# Side-chain replacements in a minibinder against a cyclophilin-type protein

The target was a PPIase cyclophilin-type domain-containing protein from Pseudogymnoascus.

Target sequence: MPTILPPSGNPLVFLDITIGGQPLTRLPLELYPTPSSPPFHLQCVSAPPGYKNSRITRIIPAVGIYGGSDAAAPAHAPQQFAGAGSGRVLEEGELAWANPGGRGAEGGNAYVISLGGARGEAIGRVFGEGGMEGLRMLGRTGTGRRGEGVPDLDVGVGMCGEL

Starting binder sequence: SPEEALRLLEREHGREVREAARGGRPVFNRASRPDADGDEVHYLLNVRRERRLPDGRTRVRLTLFKFRVRRDRGRPRLIEVERFDFEREEDR

Backbone model:
């Protein structure tokens, strides 16, 4: 099946994920027309310090994949992820700001892409069958053996931008 | 070193690696996160194979080997290998 674009006219961006410096997958994202999503779009299209060459800091099975500024927030402790935080439980593939209390760009640019258990207010989603397969691939291969969700491998965003 | 790690991988898993890499383009490198523990180094072997389908789409097969090398008293040992296989179709 070819990749089907969302019909919405919403902004479409991408994150090209690397693992160990090697290309792994592209995550295409539709951004919802909410007041909170334009800062995410800006981070994808801006020259530094945007998301280009940023790291994926936590990958927590059944919860989410965390990226953005390392200085904006520490990775959430596992017990803090379970039922903690604000907002609803996000469906697999939904994108939200990762700062506690929805601090978004104010608290840095940290974000989460849900693997089915993250909490937050959705500002977008991964779309397309290929995008969701890539998300699941990242969630399987990018994990680490330590209990904090920190990847064993160097996982990052090699490129990002507008589709 | 990446060379030492590749020799260990080839010695202990060479048949499987060669079979997985048949027809593909392998990329191998040190892949540990920058602040990783110094006793273990992670390496990644990534093999990408592409096949054009009749309808113009491309079937992509990706095989990844994640493996750990630990140095015991300066001697490198291969302590774990994980293999992942993925297939998907991509637009041109």
């Amino acid at each position: 099946m070819p990749t089907i674009l969302p019909p919405s006219g919403n902004p479409l961006v991408f994150l090209d994920i690397t693992i160990g410096g090697q290309p792994l997958t592209r995550l295409p994202l539709e951004l919802y027309p909410t007041p909170s999503s334009p800062p995410f779009h800006l981070q994808c299209v801006s020259a530094p310090p945007g998301y280009k060459n940023s790291r994926i800091t936590r990958i927590i099975p059944a919860v989410g994949i965390y990226g953005g500024s390392d200085a904006a927030a520490p990775a959430h402790a596992p017990q803090q992820f379970a039922g903690a935080g604000s907002g609803r439980v996000l469906e697999e593939g939904e994108l939200a700001w990762a700062n506690p209390g929805g601090r978004g760009a104010e608290g840095g640019n940290a974000y989460v892409i849900s693997l089915g258990g993250a909490r937050g207010e959705a500002i977008g989603r991964v779309f397309g069958e290929g995008g969701m397969e890539g998300l699941r691939m990242l969630g399987r291969t990018g994990t680490g053996r330590r209990g904090e969700g920190v990847p064993d491998l160097d996982v990052g965003v090699g490129m990002c931008g507008e589709l | 070193s990446p060379e030492e790690a590749l020799r260990l991988l080839e010695r202990e898993h060479g048949r499987e690696v060669r079979e997985a890499a048949r027809g593909g383009r392998p990329v191998f490198n040190r892949a540990s996160r920058p602040d990783a523990d110094g006793d273990e180094v992670h390496y990644l072997l990534n093999v990408r194979r592409e096949r054009r389908l009749p309808d113009g789409r491309t079937r992509v097969r990706l095989t990844l080997f994640k493996f750990r090398v630990r140095r015991d008293r300066g001697r490198p040992r291969l302590i774990e290998v994980e293999r992942f296989d993925f297939e998907r179709e991509e637009d041109r």

All structures and binding outcomes described here were computed, and none was measured experimentally.

## The target's N-terminus and charged loop

Round 1 tested F28Y+E80K+E89R, and predicted binding was greatly reduced. No reliable complex emerged. In the parent, here the starting design, binder Glu80 formed a salt bridge with target Arg145, binder Glu89 hydrogen-bonded to the backbone of target Met1, and binder Phe28 only grazed target Gln22. Lysine at position 80 would set a positive charge against the arginine, a plausible cost, although the replacements were not tested separately.

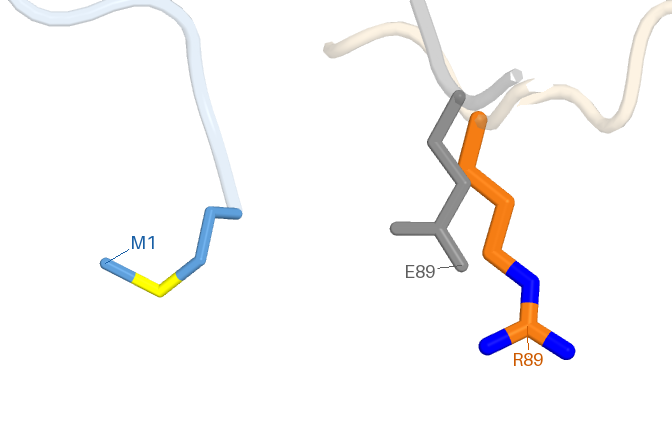
E89R overlaid on the parent's pose near target Met1, with the old side chain gray, the new one orange and target residues blue. These views use one predicted model apiece and draw its polar contacts as dashes; some don't hold up in repeat predictions, and the text doesn't count them.

In round 2, R25Q+A31V+E89F was predicted to be strongly deleterious, leaving the binder's placement uncertain. Binder Arg25 had made no lasting contact, whereas Ala31 had shared a backbone hydrogen bond with target Asp154. A branched valine may have disturbed that close approach, and phenylalanine at position 89 had no polar group to offer target Met1.

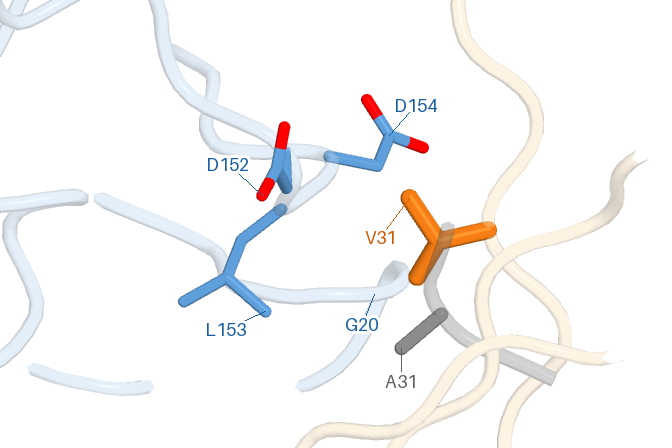
A31V beside target Gly20, Asp152, Leu153 and Asp154.

## The binder's strands and their neighbors

With L44N+F84L+E89Y in round 3, the modelled interface deteriorated sharply, and no dependable pose remained. Binder Leu44 had rested against target Ile19 and Gln22, and binder Phe84 against Arg140 and Thr141 on a target helix. Asparagine is a poor partner for isoleucine, and leucine covers less surface than phenylalanine, so packing may have suffered at both sites.

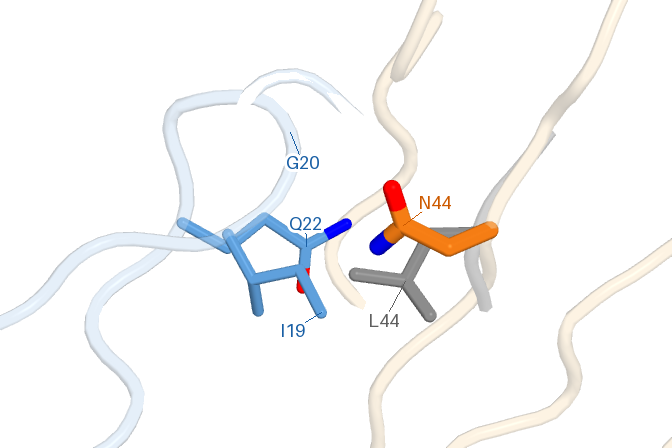
L44N overlaid on the parent's pose, with target Ile19, Gly20 and Gln22.

Round 4 introduced N29Q+H42N+F86R, which greatly reduced predicted binding and left the complex undefined. Binder Asn29 had hydrogen-bonded to the target's Gln22 and Gly20 backbone, while binder His42 lay against target Asp152 and Leu153. The Phe86 ring had covered target Met137, Arg140 and Thr141. Arginine probably suited that site poorly, bringing charge to a nonpolar methionine and close to another arginine.

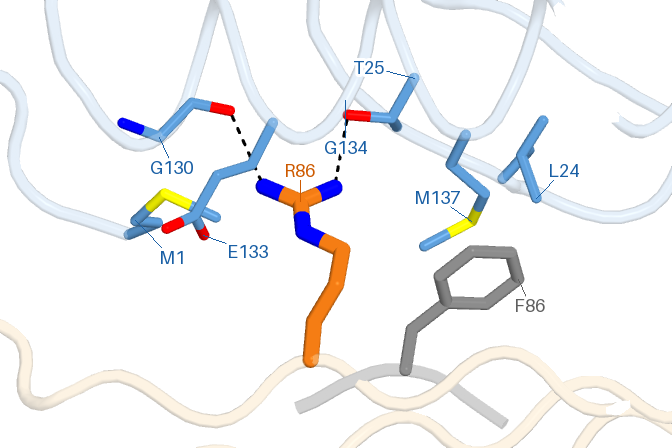
F86R among target Leu24, Thr25, Glu133 and Met137.

A31V+R33F+F84T, in round 5, was predicted to be highly deleterious, and the binder could not be placed reliably. Its Arg33 had run along the target loop from Val150 to Leu153, hydrogen-bonding to the backbone there. Changing it together with Ala31 could have upset the pairing of the two loops, while threonine removed the aromatic ring beside target Thr141.

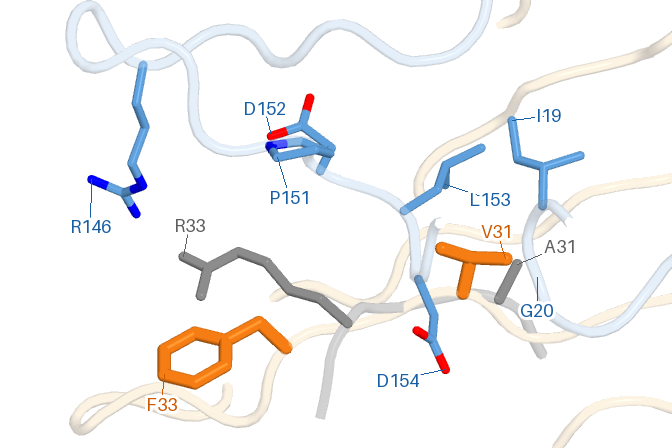
R33F and A31V overlaid on the parent's pose, near target Arg146 and Pro151 through Asp154.

Round 6 combined N46K+R57V+F84S, and predicted binding fell steeply, with no trustworthy arrangement of the chains. Binder Asn46 had hydrogen-bonded to target Gln22, and binder Arg57 had touched target Met1. Either loss might have mattered, but small, polar serine also seemed unlikely to fill the space that Phe84 had occupied against the target helix.

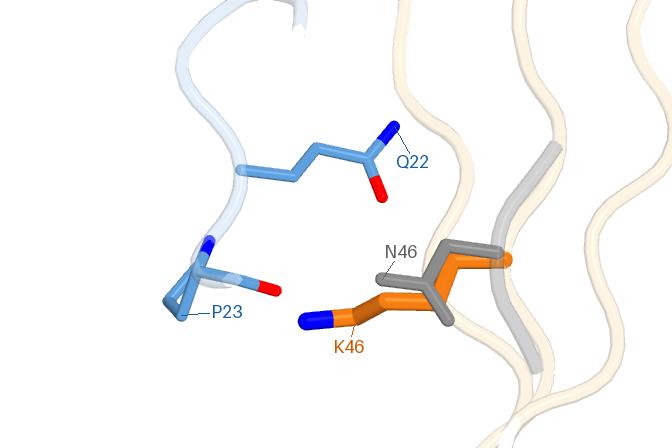
N46K overlaid on the parent's pose beside target Gln22 and Pro23.

## The binder loops facing the target's Arg145 to Asp154

For P34M+E80Q+D91M in round 7, the prediction was strongly deleterious and the pose unresolved. Binder Pro34 had leaned on target Asp154, and binder Asp91 had met target Pro2 and Thr3. Removing proline may have loosened its loop, and neutral glutamine could not preserve the salt bridge from position 80 to target Arg145.

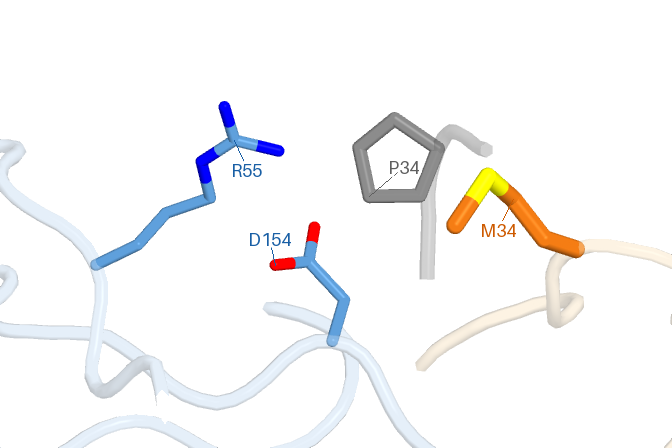
P34M overlaid on the parent's pose, with target Arg55 and Asp154.

Round 8 made A31T+H42P+R68K, and predicted binding was reduced, though less severely. Binder Pro42 still lay against target Asp152 and Leu153, and binder Lys68 gained a salt bridge to Asp152 while remaining near the like charge of target Arg145. However, binder Thr31 lost the backbone bond to target Asp154, and binder Arg33 lost its backbone bond to Asp152. The new charge pair apparently could not offset the poorer loop pairing.

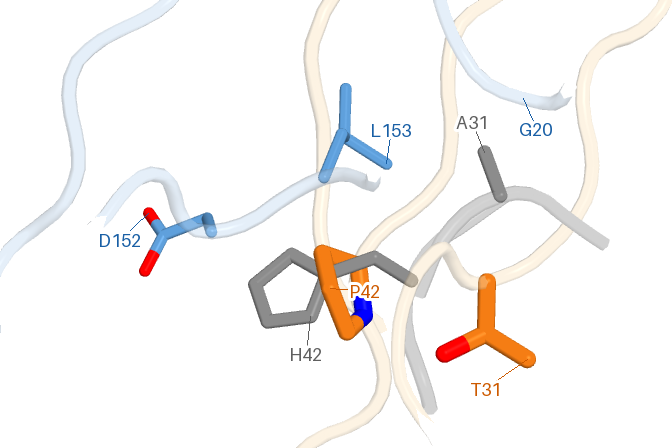
A31T and H42P with target Gly20, Asp152 and Leu153.

N29Q+S32Q+F86V followed in round 9, and the modelled interface deteriorated greatly as the binder shifted. Its Gln29 kept the bond to target Gly20, and Gln32, replacing a marginally engaged serine, hydrogen-bonded to target Thr143. Binder Val86 reached target Met137 but no longer Arg140 or Thr141, and bonds to the target backbone at Pro151 and Asp154 disappeared. The new contacts thus seemed a poor exchange for the old.

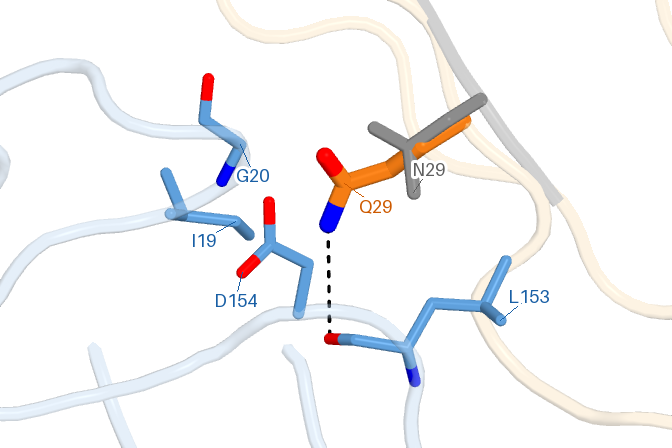
N29Q near target Ile19, Gly20 and Leu153, with the parent overlaid on the variant's pose.

Round 10 tried N29A+S32T+R33P, which was predicted to be very deleterious and gave no credible complex. Alanine could not reproduce the side-chain hydrogen bonding of binder Asn29 near target Gly20 and Gln22. Proline restricts the backbone and lacks an amide hydrogen, so at position 33 it may have broken the pairing with target Asp152. Binder Ser32 had made little contact.

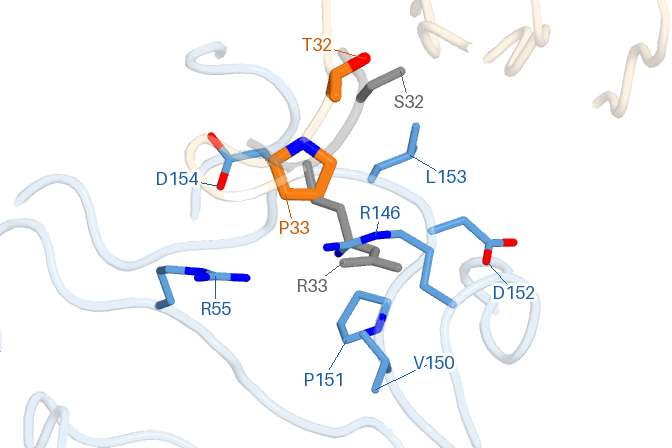
R33P and S32T beside target Arg55, Arg146 and Val150 through Asp154.

After A31Y+L44Q+F84E in round 11, predicted binding was much reduced and the pose indeterminate, so the starting design remained the parent. Bulky tyrosine may have crowded the backbone contact with target Asp154. The other replacements put polar or charged groups where hydrophobic side chains had covered target Ile19 and Thr141, probably weakening that packing.

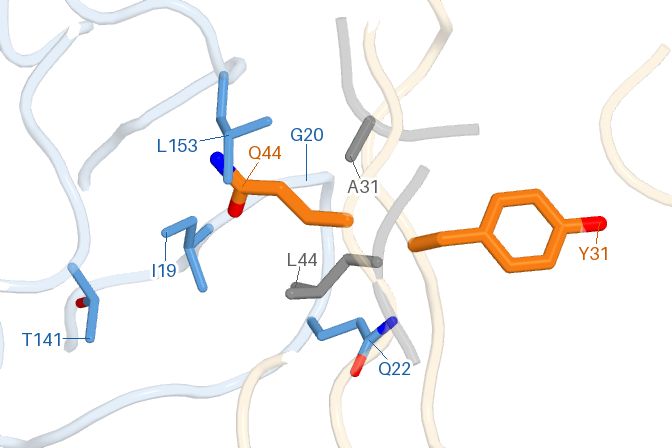
A31Y and L44Q overlaid on the parent's pose, with target Ile19, Gln22, Thr141 and Leu153.

## Around the target's Pro23 and Asp152

Round 12 tested N46Y+R68Q+D91Y, and predicted binding was improved. Where binder Asn46 had contacted only target Gln22, Tyr46 lay against both Gln22 and Pro23 and hydrogen-bonded to the Pro23 backbone. Tyrosine suits such a site because it combines a broad ring with a polar tip.

Binder Gln68 made no persistent contact, but the replacement removed a positive charge beside target Arg145, plausibly relieving repulsion. Binder Tyr91 gave up the contacts with target Pro2 and Thr3, while elsewhere binder Glu40 gained a salt bridge to target Arg146. No replacement could be credited alone, and all three were carried forward as the new parent.

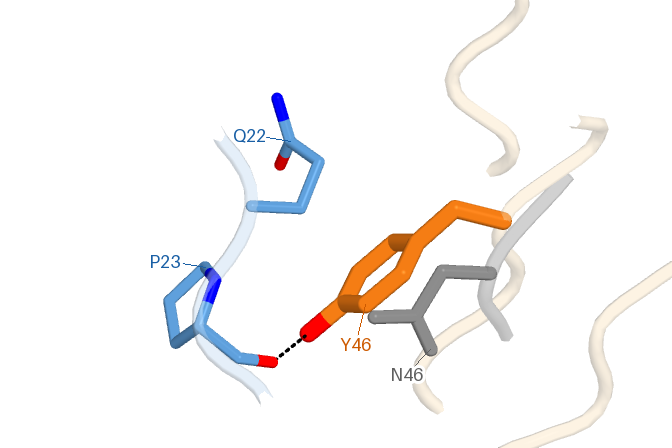
N46Y beside target Gln22 and Pro23.

In round 13, R33Q+H42Y+R88Q was predicted to be beneficial. Binder Arg33 had sat near the like charge of target Arg146, whereas neutral Gln33 hydrogen-bonded to the target backbone at Pro151 and Leu153. Binder Tyr42 kept histidine's packing and hydrogen bond with target Asp152 and added a bond to target Arg145. Binder Gln88 retained the bond to target Thr25 and also reached the backbone of target Gly130.

Less positive charge and added hydrogen bonding probably outweighed the losses, which included the contact of binder Phe86 with target Arg140. This variant became the parent.

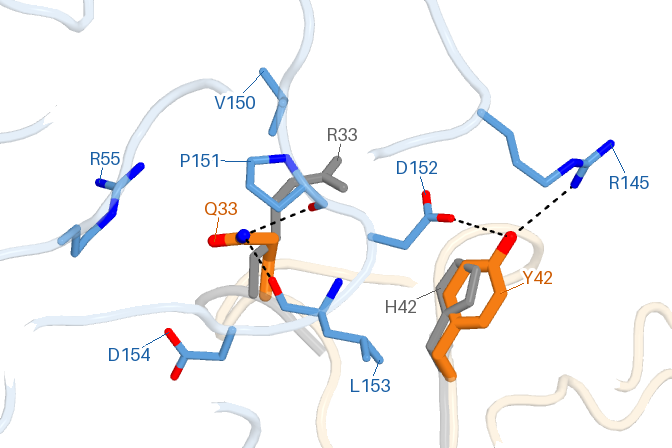
R33Q and H42Y with target Arg145, Pro151, Asp152 and Leu153.

## Around the target's Ile19, Thr25 and Thr141

With Y42H+L44W+F84T in round 14, the modelled interface deteriorated severely, leaving no convincing pose. The changes removed the tyrosine that had bonded to target Arg145 and the ring that had covered target Thr141. Tryptophan kept binder position 44 hydrophobic but may have been too large for leucine's place against target Ile19.

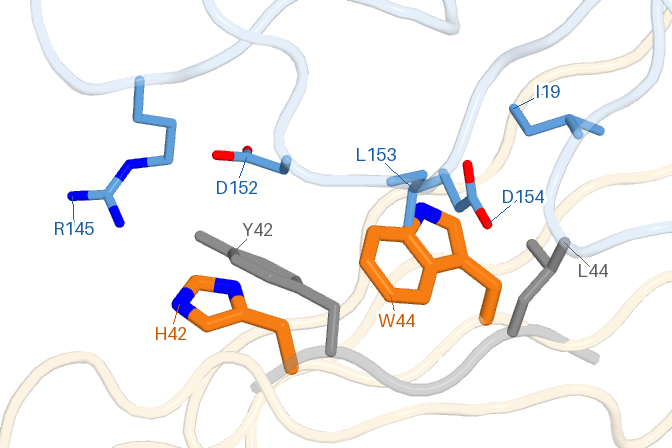
L44W and Y42H overlaid on the parent's pose, with target Ile19, Arg145 and Asp152.

Round 15 introduced A31E+L44R+Q88T, and predicted binding dropped far below the parent's, with the binder's position unresolved. Glutamate at position 31 risked repelling target Asp154, and arginine at position 44 brought charge to nonpolar target Ile19. Threonine was perhaps too short to span target Thr25 and Gly130 as binder Gln88 had.

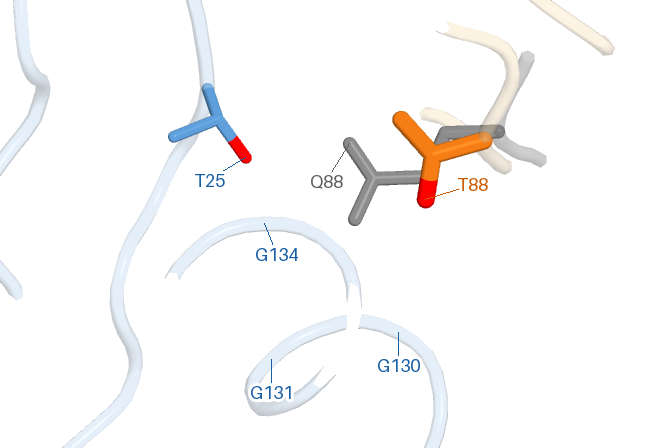
Q88T overlaid on the parent's pose near target Thr25, Gly130 and Gly134.

Y42H+F84Q+Q88S, in round 16, was predicted to be strongly deleterious. Binder His42 still bonded to target Arg145 but lost target Asp152. Binder Gln84 traded packing against target Thr141 for a bond to the Arg140 backbone, and binder Ser88 lost target Thr25 and Gly130, merely brushing Glu133. The salt bridges from binder Lys66 and Glu80 also vanished, suggesting that the disturbance spread beyond the replaced positions.

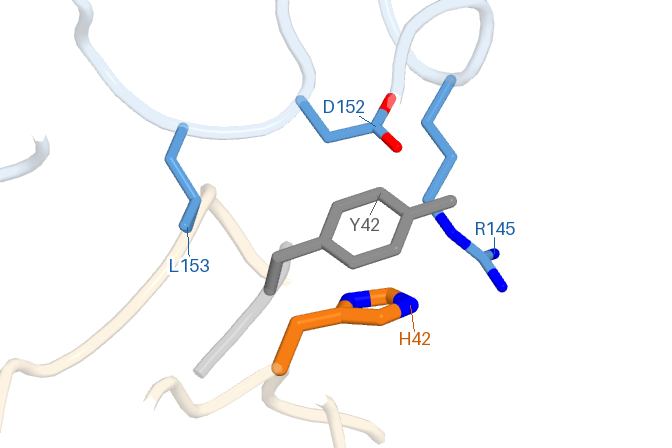
Y42H beside target Arg145, Asp152 and Leu153.

## The whole interface

The best design was the round 13 variant, carrying R33Q+H42Y+N46Y+R68Q+R88Q+D91Y. Its predicted binding was greatly improved over the start, and its interface was modelled with confidence.

Final binder sequence: SPEEALRLLEREHGREVREAARGGRPVFNRASQPDADGDEVYYLLYVRRERRLPDGRTRVRLTLFKFQVRRDRGRPRLIEVERFDFEQEEYR

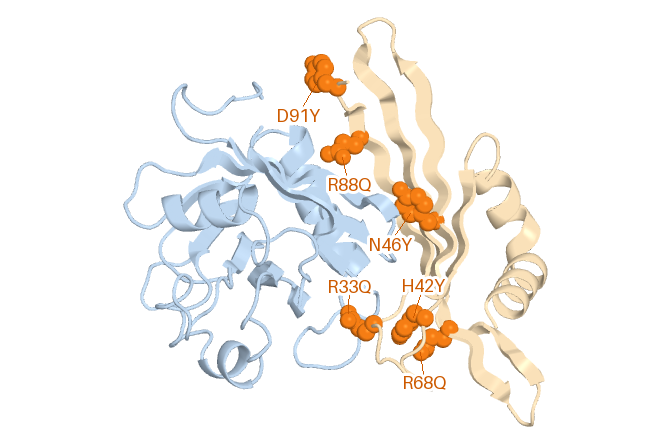
The final complex, with the target pale blue, the binder pale orange and side chains that differ from the start as orange spheres.

The predictions favored hydrophobic side chains on the binder's strands: Leu44, Leu62, Phe84 and Phe86 met target Ile19, Leu24, Thr141 and Met137, respectively. They also favored a small Ala31 pairing with the backbone of target Asp154, Asn29 bonding to target Gly20, and complementary charges at binder Lys66 and Glu80 opposite target Asp152 and Arg145. Tyrosines at binder positions 42 and 46 combined packing with hydrogen bonds, while glutamines at 33 and 88 reached the target backbone without carrying charge.

The predictions disfavored positive charge near target Arg145 and Arg146, larger residues at binder position 31, polar or oversized ones at 44, shorter ones than glutamine at 88, and loss of the rings at 84 and 86. Because every replacement came with others, these preferences remained inferences from combinations.